# Reading the interface of a minibinder against a DUF6968 protein

The starting design is a 73-residue minibinder that lays one edge of its sheet against a strand of its target, a DUF6968 family protein from the Burkholderia cepacia complex. All structures and outcomes here are computed, and none is measured by experiment.

Target sequence: MRKAPMNELRPISHNFSTLVASRNFEFFKDGVSSVILVEVGVPVQDVETIIDLDWRCPVRITDGKLIKVYCAIGVDSYQSLALAFRLVRNILEERAADRGGEIRFLESNSPENLYDC

Starting design: RRRRYEPLLALEPGPDLSNIKTKTFEVNGVRVIFKRFGEGFNVLIYIPNQPVQFISLTQEEARRLVRYLEEQQ

Modelled complex:
């Protein structure tokens, strides 16, 4: 049961302060490659709920001129961070599908080599 | 620490989601996408002018949220 309307809570912050991990992924289509930079930041406990604060783990993705920040939300910093890596895979797979190409890292397109190592 | 989304568990369950790989709702300008992950779901939440949110729900939490969203359409 919800205790209060969601629209009364502060908006989720876009802030990305301290880098935890990064990777340059390669996007390939039609013999052309480009770089998608993924940066995962330190989880921050600043997501308002009705009762207390949840954690957000920011994920910043730079894709050419476009920079977008996403966040994984968890009950603790551990969960938010673990979810951030799942989020990265979700975003990159969606972009590759939408653009009709593939994501590579160190010449591999295997999901295990891209996201689990 | 208590289970996340415990208030969802107080809601009535919706239909079985065992055969659902993905499901999308668009309600009042908010988009919610459920993507199966193991026994539960990864959920993406798009609210205008906010970072895209990514959360994890159990199957039971997802069944209840899905029913709630269906009732809002």
């Amino acid at each position: 049961m919800r205790k209060a309307p969601m629209n009364e809570l502060r908006p989720i912050s876009h802030n990305f302060s301290t880098l935890v991990a990064s990777r340059n992924f390669e996007f390939f289509k039609d013999g052309v490659s480009s770089v998608i930079l993924v940066e995962v930041g330190v989880p921050v406990q600043d997501v308002e709920t009705i009762i207390d604060l949840d954690w957000r783990c920011p994920v910043r993705i730079t894709d050419g001129k476009l920079i977008k920040v996403y966040c994984a939300i968890g009950v603790d910093s551990y969960q938010s961070l673990a979810l951030a890596f799942r989020l990265v895979r979700n975003i990159l797979e969606e972009r590759a599908a939408d653009r009709g190409g593939e994501i590579r890292f160190l010449e591999s397109n295997s999901p295990e080599n891209l996201y689990d190592c | 620490r208590r289970r996340r989304y415990e208030p969802l568990l107080a809601l009535e369950p919706g239909p079985d989601l065992s055969n659902i790989k993905t499901k999308t709702f668009e309600v009042n300008g908010v988009r919610v996408i459920f993507k199966r992950f193991g026994e539960g779901f990864n959920v993406l939440i798009y609210i205008p002018n906010q970072p895209v949110q990514f959360i994890s729900l159990t199957q039971e939490e997802a069944r209840r949220l899905v029913r709630y969203l269906e009732e809002q359409q």

In the binder's fourth strand, Val52 and Phe54 pair their backbones with the target strand carrying Cys71 and Ile73. The Phe54 ring reaches a target helix at Leu83, Arg86, Leu87 and Asn90. Binder Gln50 and Pro51 meet the target loop around Ile12, while the binder's arginine-rich N-terminus lies near target Asp52 and Val75.

## The sheet and the chain ends

Trial 1 makes the substitution L44P in the binder's third strand, where leucine grazes target Leu87 and Asn90. It is predicted to destabilize the complex, and no reliable pose emerges. Proline lacks a backbone NH and probably disturbs the sheet.

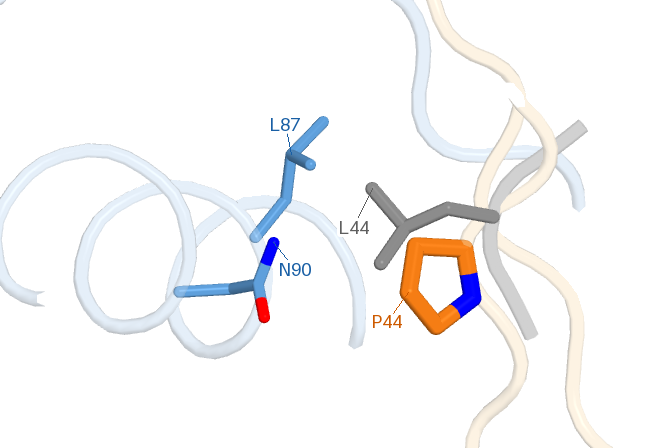
L44P near target Leu87 and Asn90, with the old side chain gray, the new one orange and target residues blue. Throughout, dashed lines are the polar contacts of just the one model drawn; a bond that most other predictions lack is treated as absent in the text.

In trial 2, R1Y replaces an arginine that forms a salt bridge with target Asp52. The prediction is a large stabilization, and this variant becomes the current lead. Tyr1 rests on target Val75, and the pose shifts: binder Arg4 leaves Val75 and gains target Leu9, Ile12 and the Arg10 backbone. The benefit may come from both nonpolar packing and the new seating.

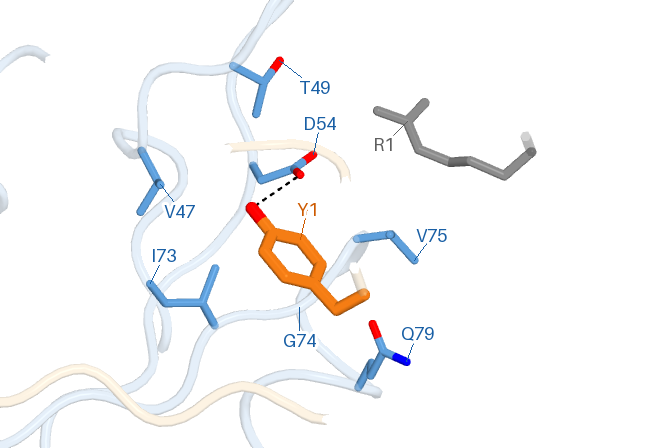
R1Y near target Asp54, Ile73 and Val75, with the old binder laid onto the new pose.

Trial 3 tests E71F in the binder's second helix, where glutamate has no lasting target contact. Predicted stability is essentially unchanged, and the substitution is dropped. Phenylalanine finds no partner either, which likely explains the indifference.

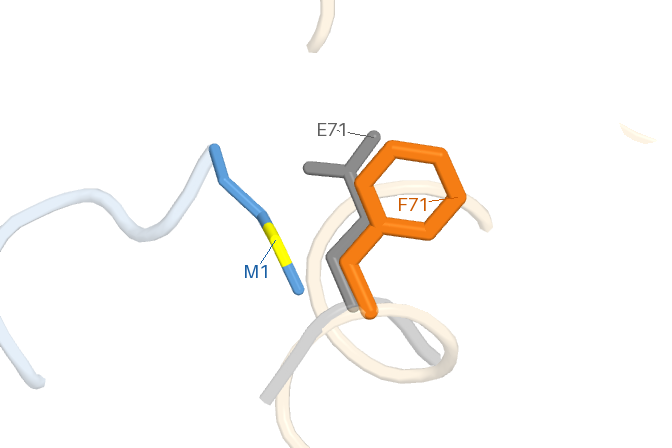
E71F, shown with target Met1.

## The paired strand and the first helix

V52A, in trial 4, shortens a side chain lying against target Tyr70. It is predicted to destabilize the complex. Alanine still touches Tyr70 and keeps the backbone hydrogen bond to target Cys71, but it probably covers the ring less well, and it favors strands less than valine does.

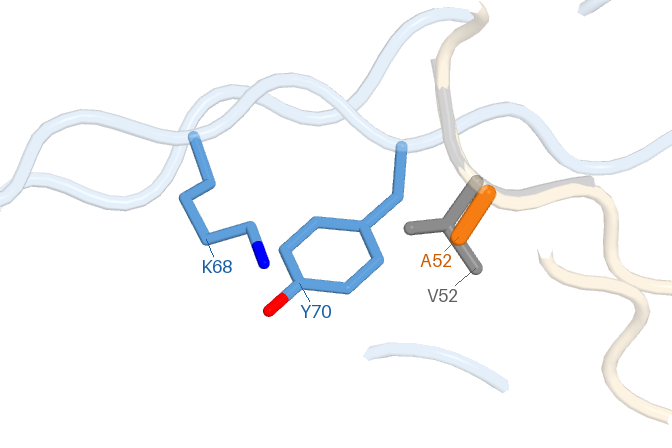
V52A beside target Lys68 and Tyr70.

Trial 5 combines R3A, R4H and V52E. Binder Arg3 forms salt bridges with target Asp52 and Asp54, Arg4 lies along target Leu9, Ile12 and Val47, and Val52 meets target Tyr70. The set is predicted to destabilize the complex greatly, leaving no dependable pose. Losing positive charge beside an acidic patch and placing a carboxylate against an aromatic ring could both contribute.

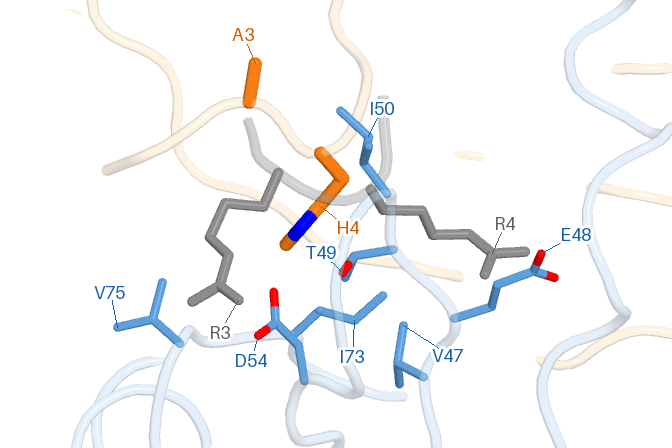
R3A and R4H near target Val47, Glu48 and Asp54, with the variant laid onto the earlier pose.

Trial 6 brings together P7I, I47L and F54Y. Binder Pro7 touches target Ile50, Ile47 touches target Asn7, and Phe54 sits between the target's strand and helix. A large destabilization is predicted, and the binder cannot be placed with confidence. Tyrosine's hydroxyl may fit poorly in the ring's snug site, though either other substitution could be responsible.

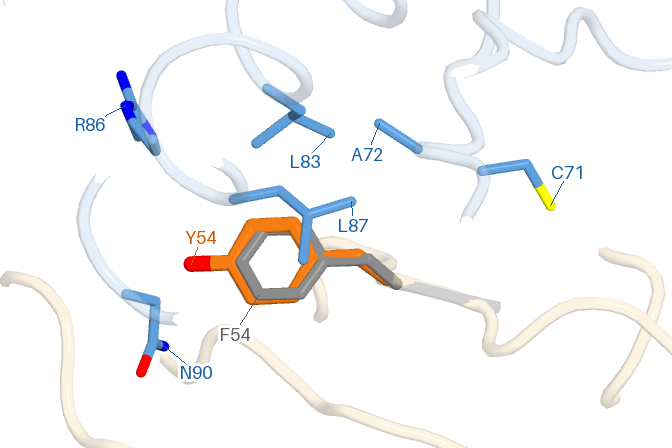
F54Y among target Ala72, Leu83, Arg86, Leu87 and Asn90.

## The sheet face and the N-terminal tip

K35G, in trial 7, removes a salt bridge between the binder's second strand and target Glu94. The complex is predicted to be strongly destabilized, with no clear pose. Glycine gives up the charge pair and may also loosen the strand.

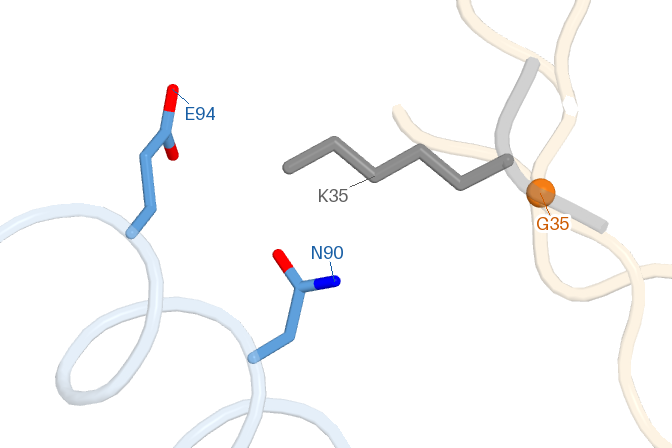
K35G near target Asn90 and Glu94.

Trial 8 makes Y1I, replacing the ring that rests on target Val75. Predicted stability stays about level, so the current lead keeps tyrosine. Isoleucine contacts the same valine, suggesting that this spot needs nonpolar surface more than an aromatic ring.

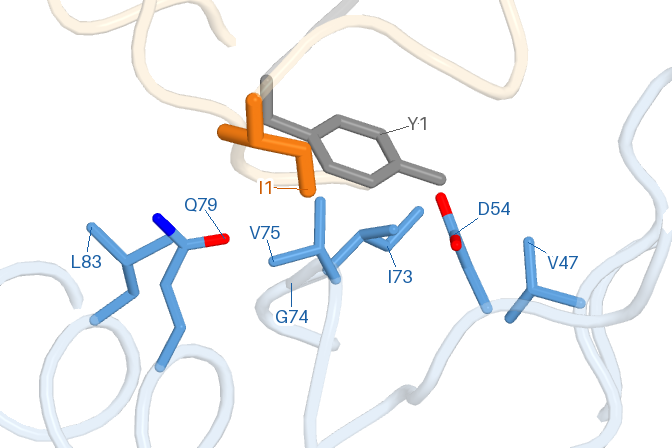
Y1I near target Ile73, Gly74 and Val75.

In trial 9, Q53I changes a glutamine nestled against target Ile12 and Ile73. This is predicted to destabilize the complex severely, and no trustworthy pose remains. Nonpolar neighbors do not guarantee room: isoleucine branches close to the backbone and may crowd a space that slender glutamine fits.

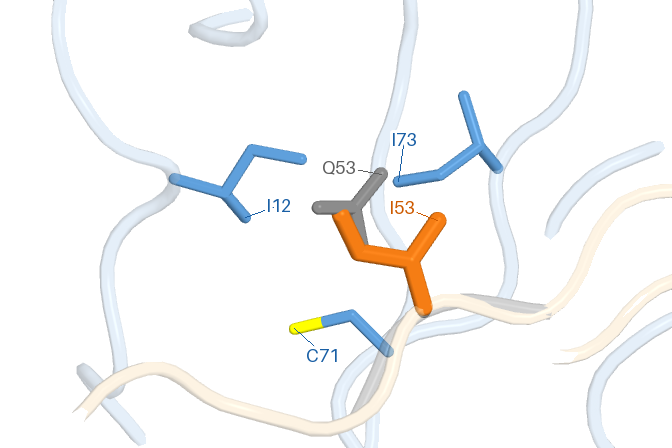
Q53I with target Ile12, Cys71 and Ile73.

Trial 10, R2A, trims an arginine with no consistent target partner. It is predicted to stabilize the complex and is carried forward. Ala2 only brushes target Asp54, too little to explain the gain. Reduced repulsion among the binder's neighboring arginines is one possibility.

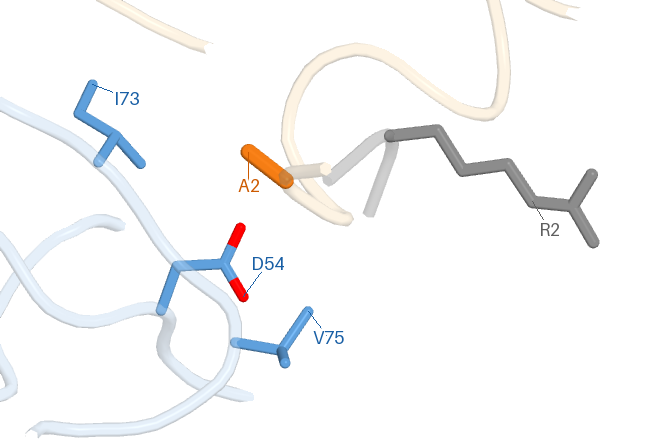
R2A near target Asp54, Ile73 and Val75, with the old binder laid onto the new pose.

## The loops and the interface rim

Trial 11 places L11K in a binder loop, where leucine makes no steady target contact. The predicted effect is neutral, and the current lead stands. Lys11 grazes target Lys3, and binder Tyr5, Leu8 and Asn28 gain contacts with target Leu9, Lys3 and Asn7, respectively. Added contacts evidently need not add stability.

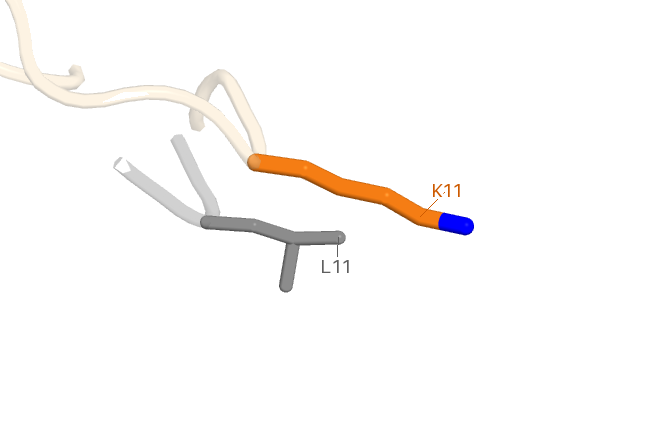
L11K, with no target residue close enough to draw.

S56R, in trial 12, replaces a serine that touches target Leu83 and hydrogen-bonds to target Arg86. A large loss of stability is predicted, with no reliable pose. The new arginine probably brings too much bulk, along with a like charge beside Arg86.

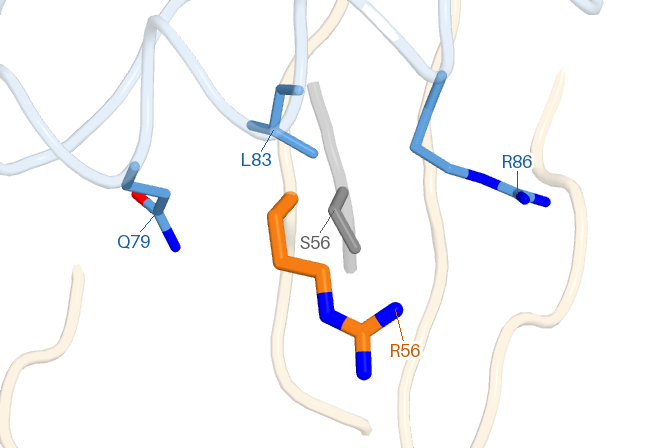
S56R near target Gln79, Leu83 and Arg86.

Trial 13 makes N28W at a loop position with no persistent target contact in the current lead. It is predicted to destabilize the complex greatly. Tryptophan gains no partner, while binder Arg4 loses target Leu9, Arg10 and Ile12. The effect seems indirect, and local contacts do not explain it.

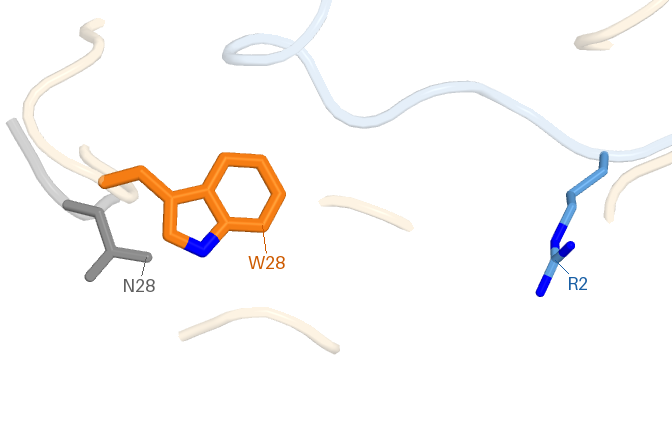
N28W, shown with target Arg2.

Trial 14 combines Y1M, L11K and L65F. Binder Tyr1 lies on target Val75, whereas Leu11 and Leu65 have no regular target partners. Together the substitutions are predicted to stabilize the complex, and all enter the current lead. Met1 only skims Val75, Phe65 settles against target Met6, and the contacts seen with L11K return. Since L11K alone is neutral, the phenylalanine and methionine pairing is a plausible cause, but no trial isolates it.

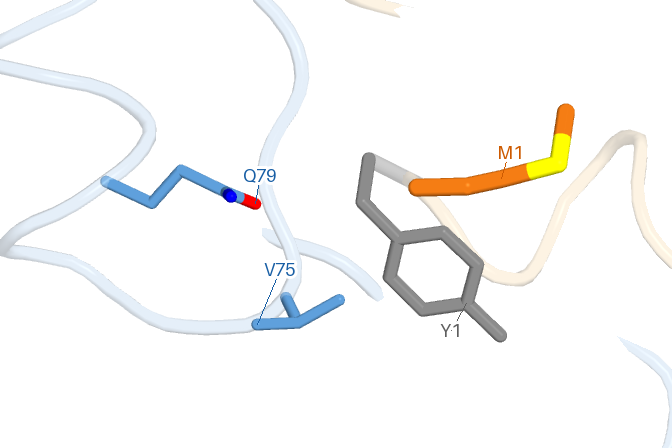
Y1M near target Val75 and Gln79.

## The central strands and flanking loops

In trial 15, P51V alters a proline cradled by target Ile12 to His14 and Val69 to Cys71. The prediction is a strong destabilization. Valine keeps most of these neighbors but loses target Ser13. Binder Gln50 and Arg3 also lose hydrogen bonds to the target backbone, and Ile45 leaves target Met6. Proline's rigidity may set the turn that aligns the interface.

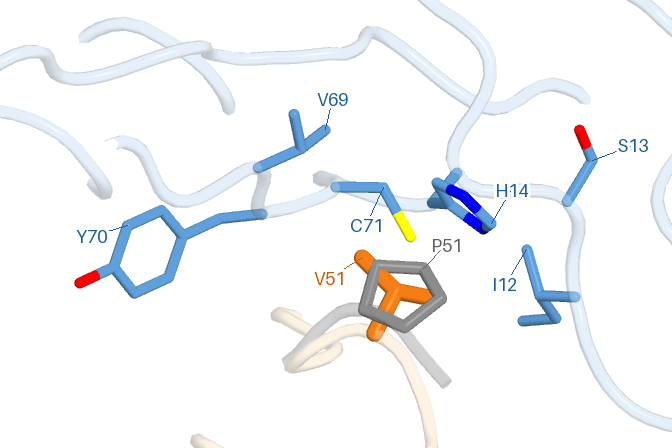
P51V among target Ile12, Ser13, His14 and Tyr70.

Trial 16 joins A10Y, F54V and S56I. Binder Ala10 lightly touches target Lys3, while Phe54 and Ser56 engage the target helix. The combination is predicted to destabilize the complex severely. Tyr10 has no steady partner, Val54 keeps the strand pairing but loses target Leu83, Arg86 and Asn90, and Ile56 lacks the hydrogen bond to Arg86. A weaker hold on the helix is the likely cause, though the individual effects cannot be separated.

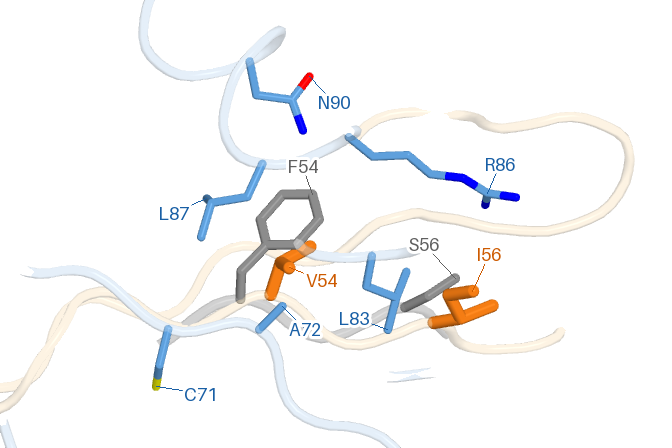
F54V and S56I near target Ala72, Leu83, Arg86 and Leu87.

L44R, in trial 17, revisits the leucine at the fringe of target Leu87 and Asn90. Strong destabilization is predicted, and the pose becomes uncertain. With both proline and arginine disfavored, leucine may support the binder's fold more than its light target contact suggests.

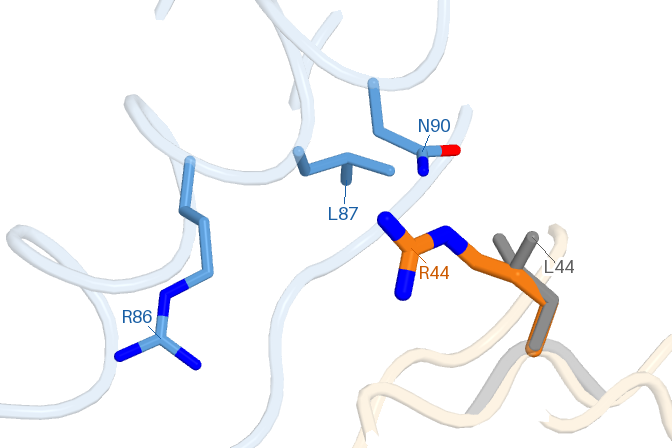
L44R near target Arg86, Leu87 and Asn90, with the variant laid onto the earlier pose.

Trial 18 makes L9D, where the binder's backbone hydrogen-bonds to target Lys3. It is predicted to destabilize the complex. Asp9 loses that bond, binder Ala2 leaves target Ile73, and binder Arg3 trades some target contacts for others. Aspartate may reshape the loop and displace the segment before it.

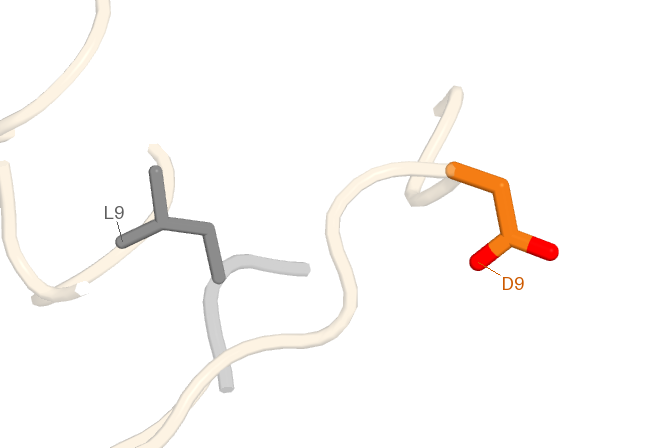
L9D, with the old binder laid onto the new pose and no target residue close enough to draw.

## The whole interface

The best design is the variant from trial 14, carrying R1M, R2A, L11K and L65F relative to the start. Its modelled interface is confident, and its complex is predicted to be far more stable than the starting one.

Final design: MARRYEPLLAKEPGPDLSNIKTKTFEVNGVRVIFKRFGEGFNVLIYIPNQPVQFISLTQEEARRFVRYLEEQQ

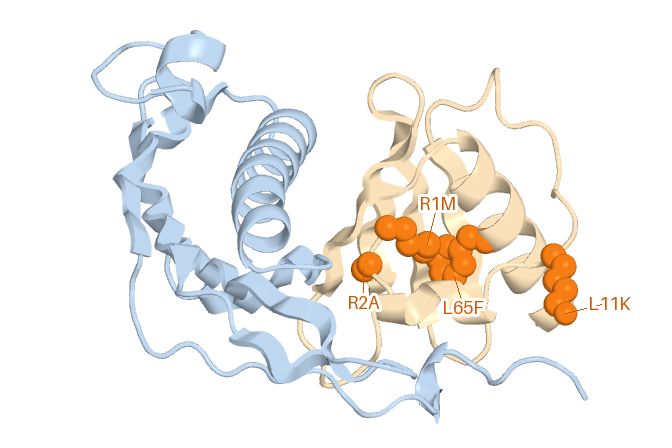
The final complex, with the target pale blue, the binder pale orange and side chains that differ from the start as orange spheres.

The predictions favor a binder strand paired with target Cys71 and Ile73 and entered through rigid Pro51. Along it they favor Val52 against target Tyr70, slender Gln53, aromatic Phe54 reaching the target helix, and small, polar Ser56 beside target Arg86. Positive side chains appear useful where they have partners: binder Arg3 with target Asp52 and Asp54, Arg4 with the target backbone, and Lys35 with target Glu94. The evidence for Arg3, Arg4 and Phe54 rests on contacts and combined substitutions.

At the rim, the predictions favor a largely nonpolar residue at binder position 1, alanine over arginine at position 2, and possibly a ring at position 65 against target Met6. They disfavor shrinking binder position 52, β-branching at 51 or 53, a bulky residue at 28 or 56, aspartate at 9, and proline or arginine in place of Leu44.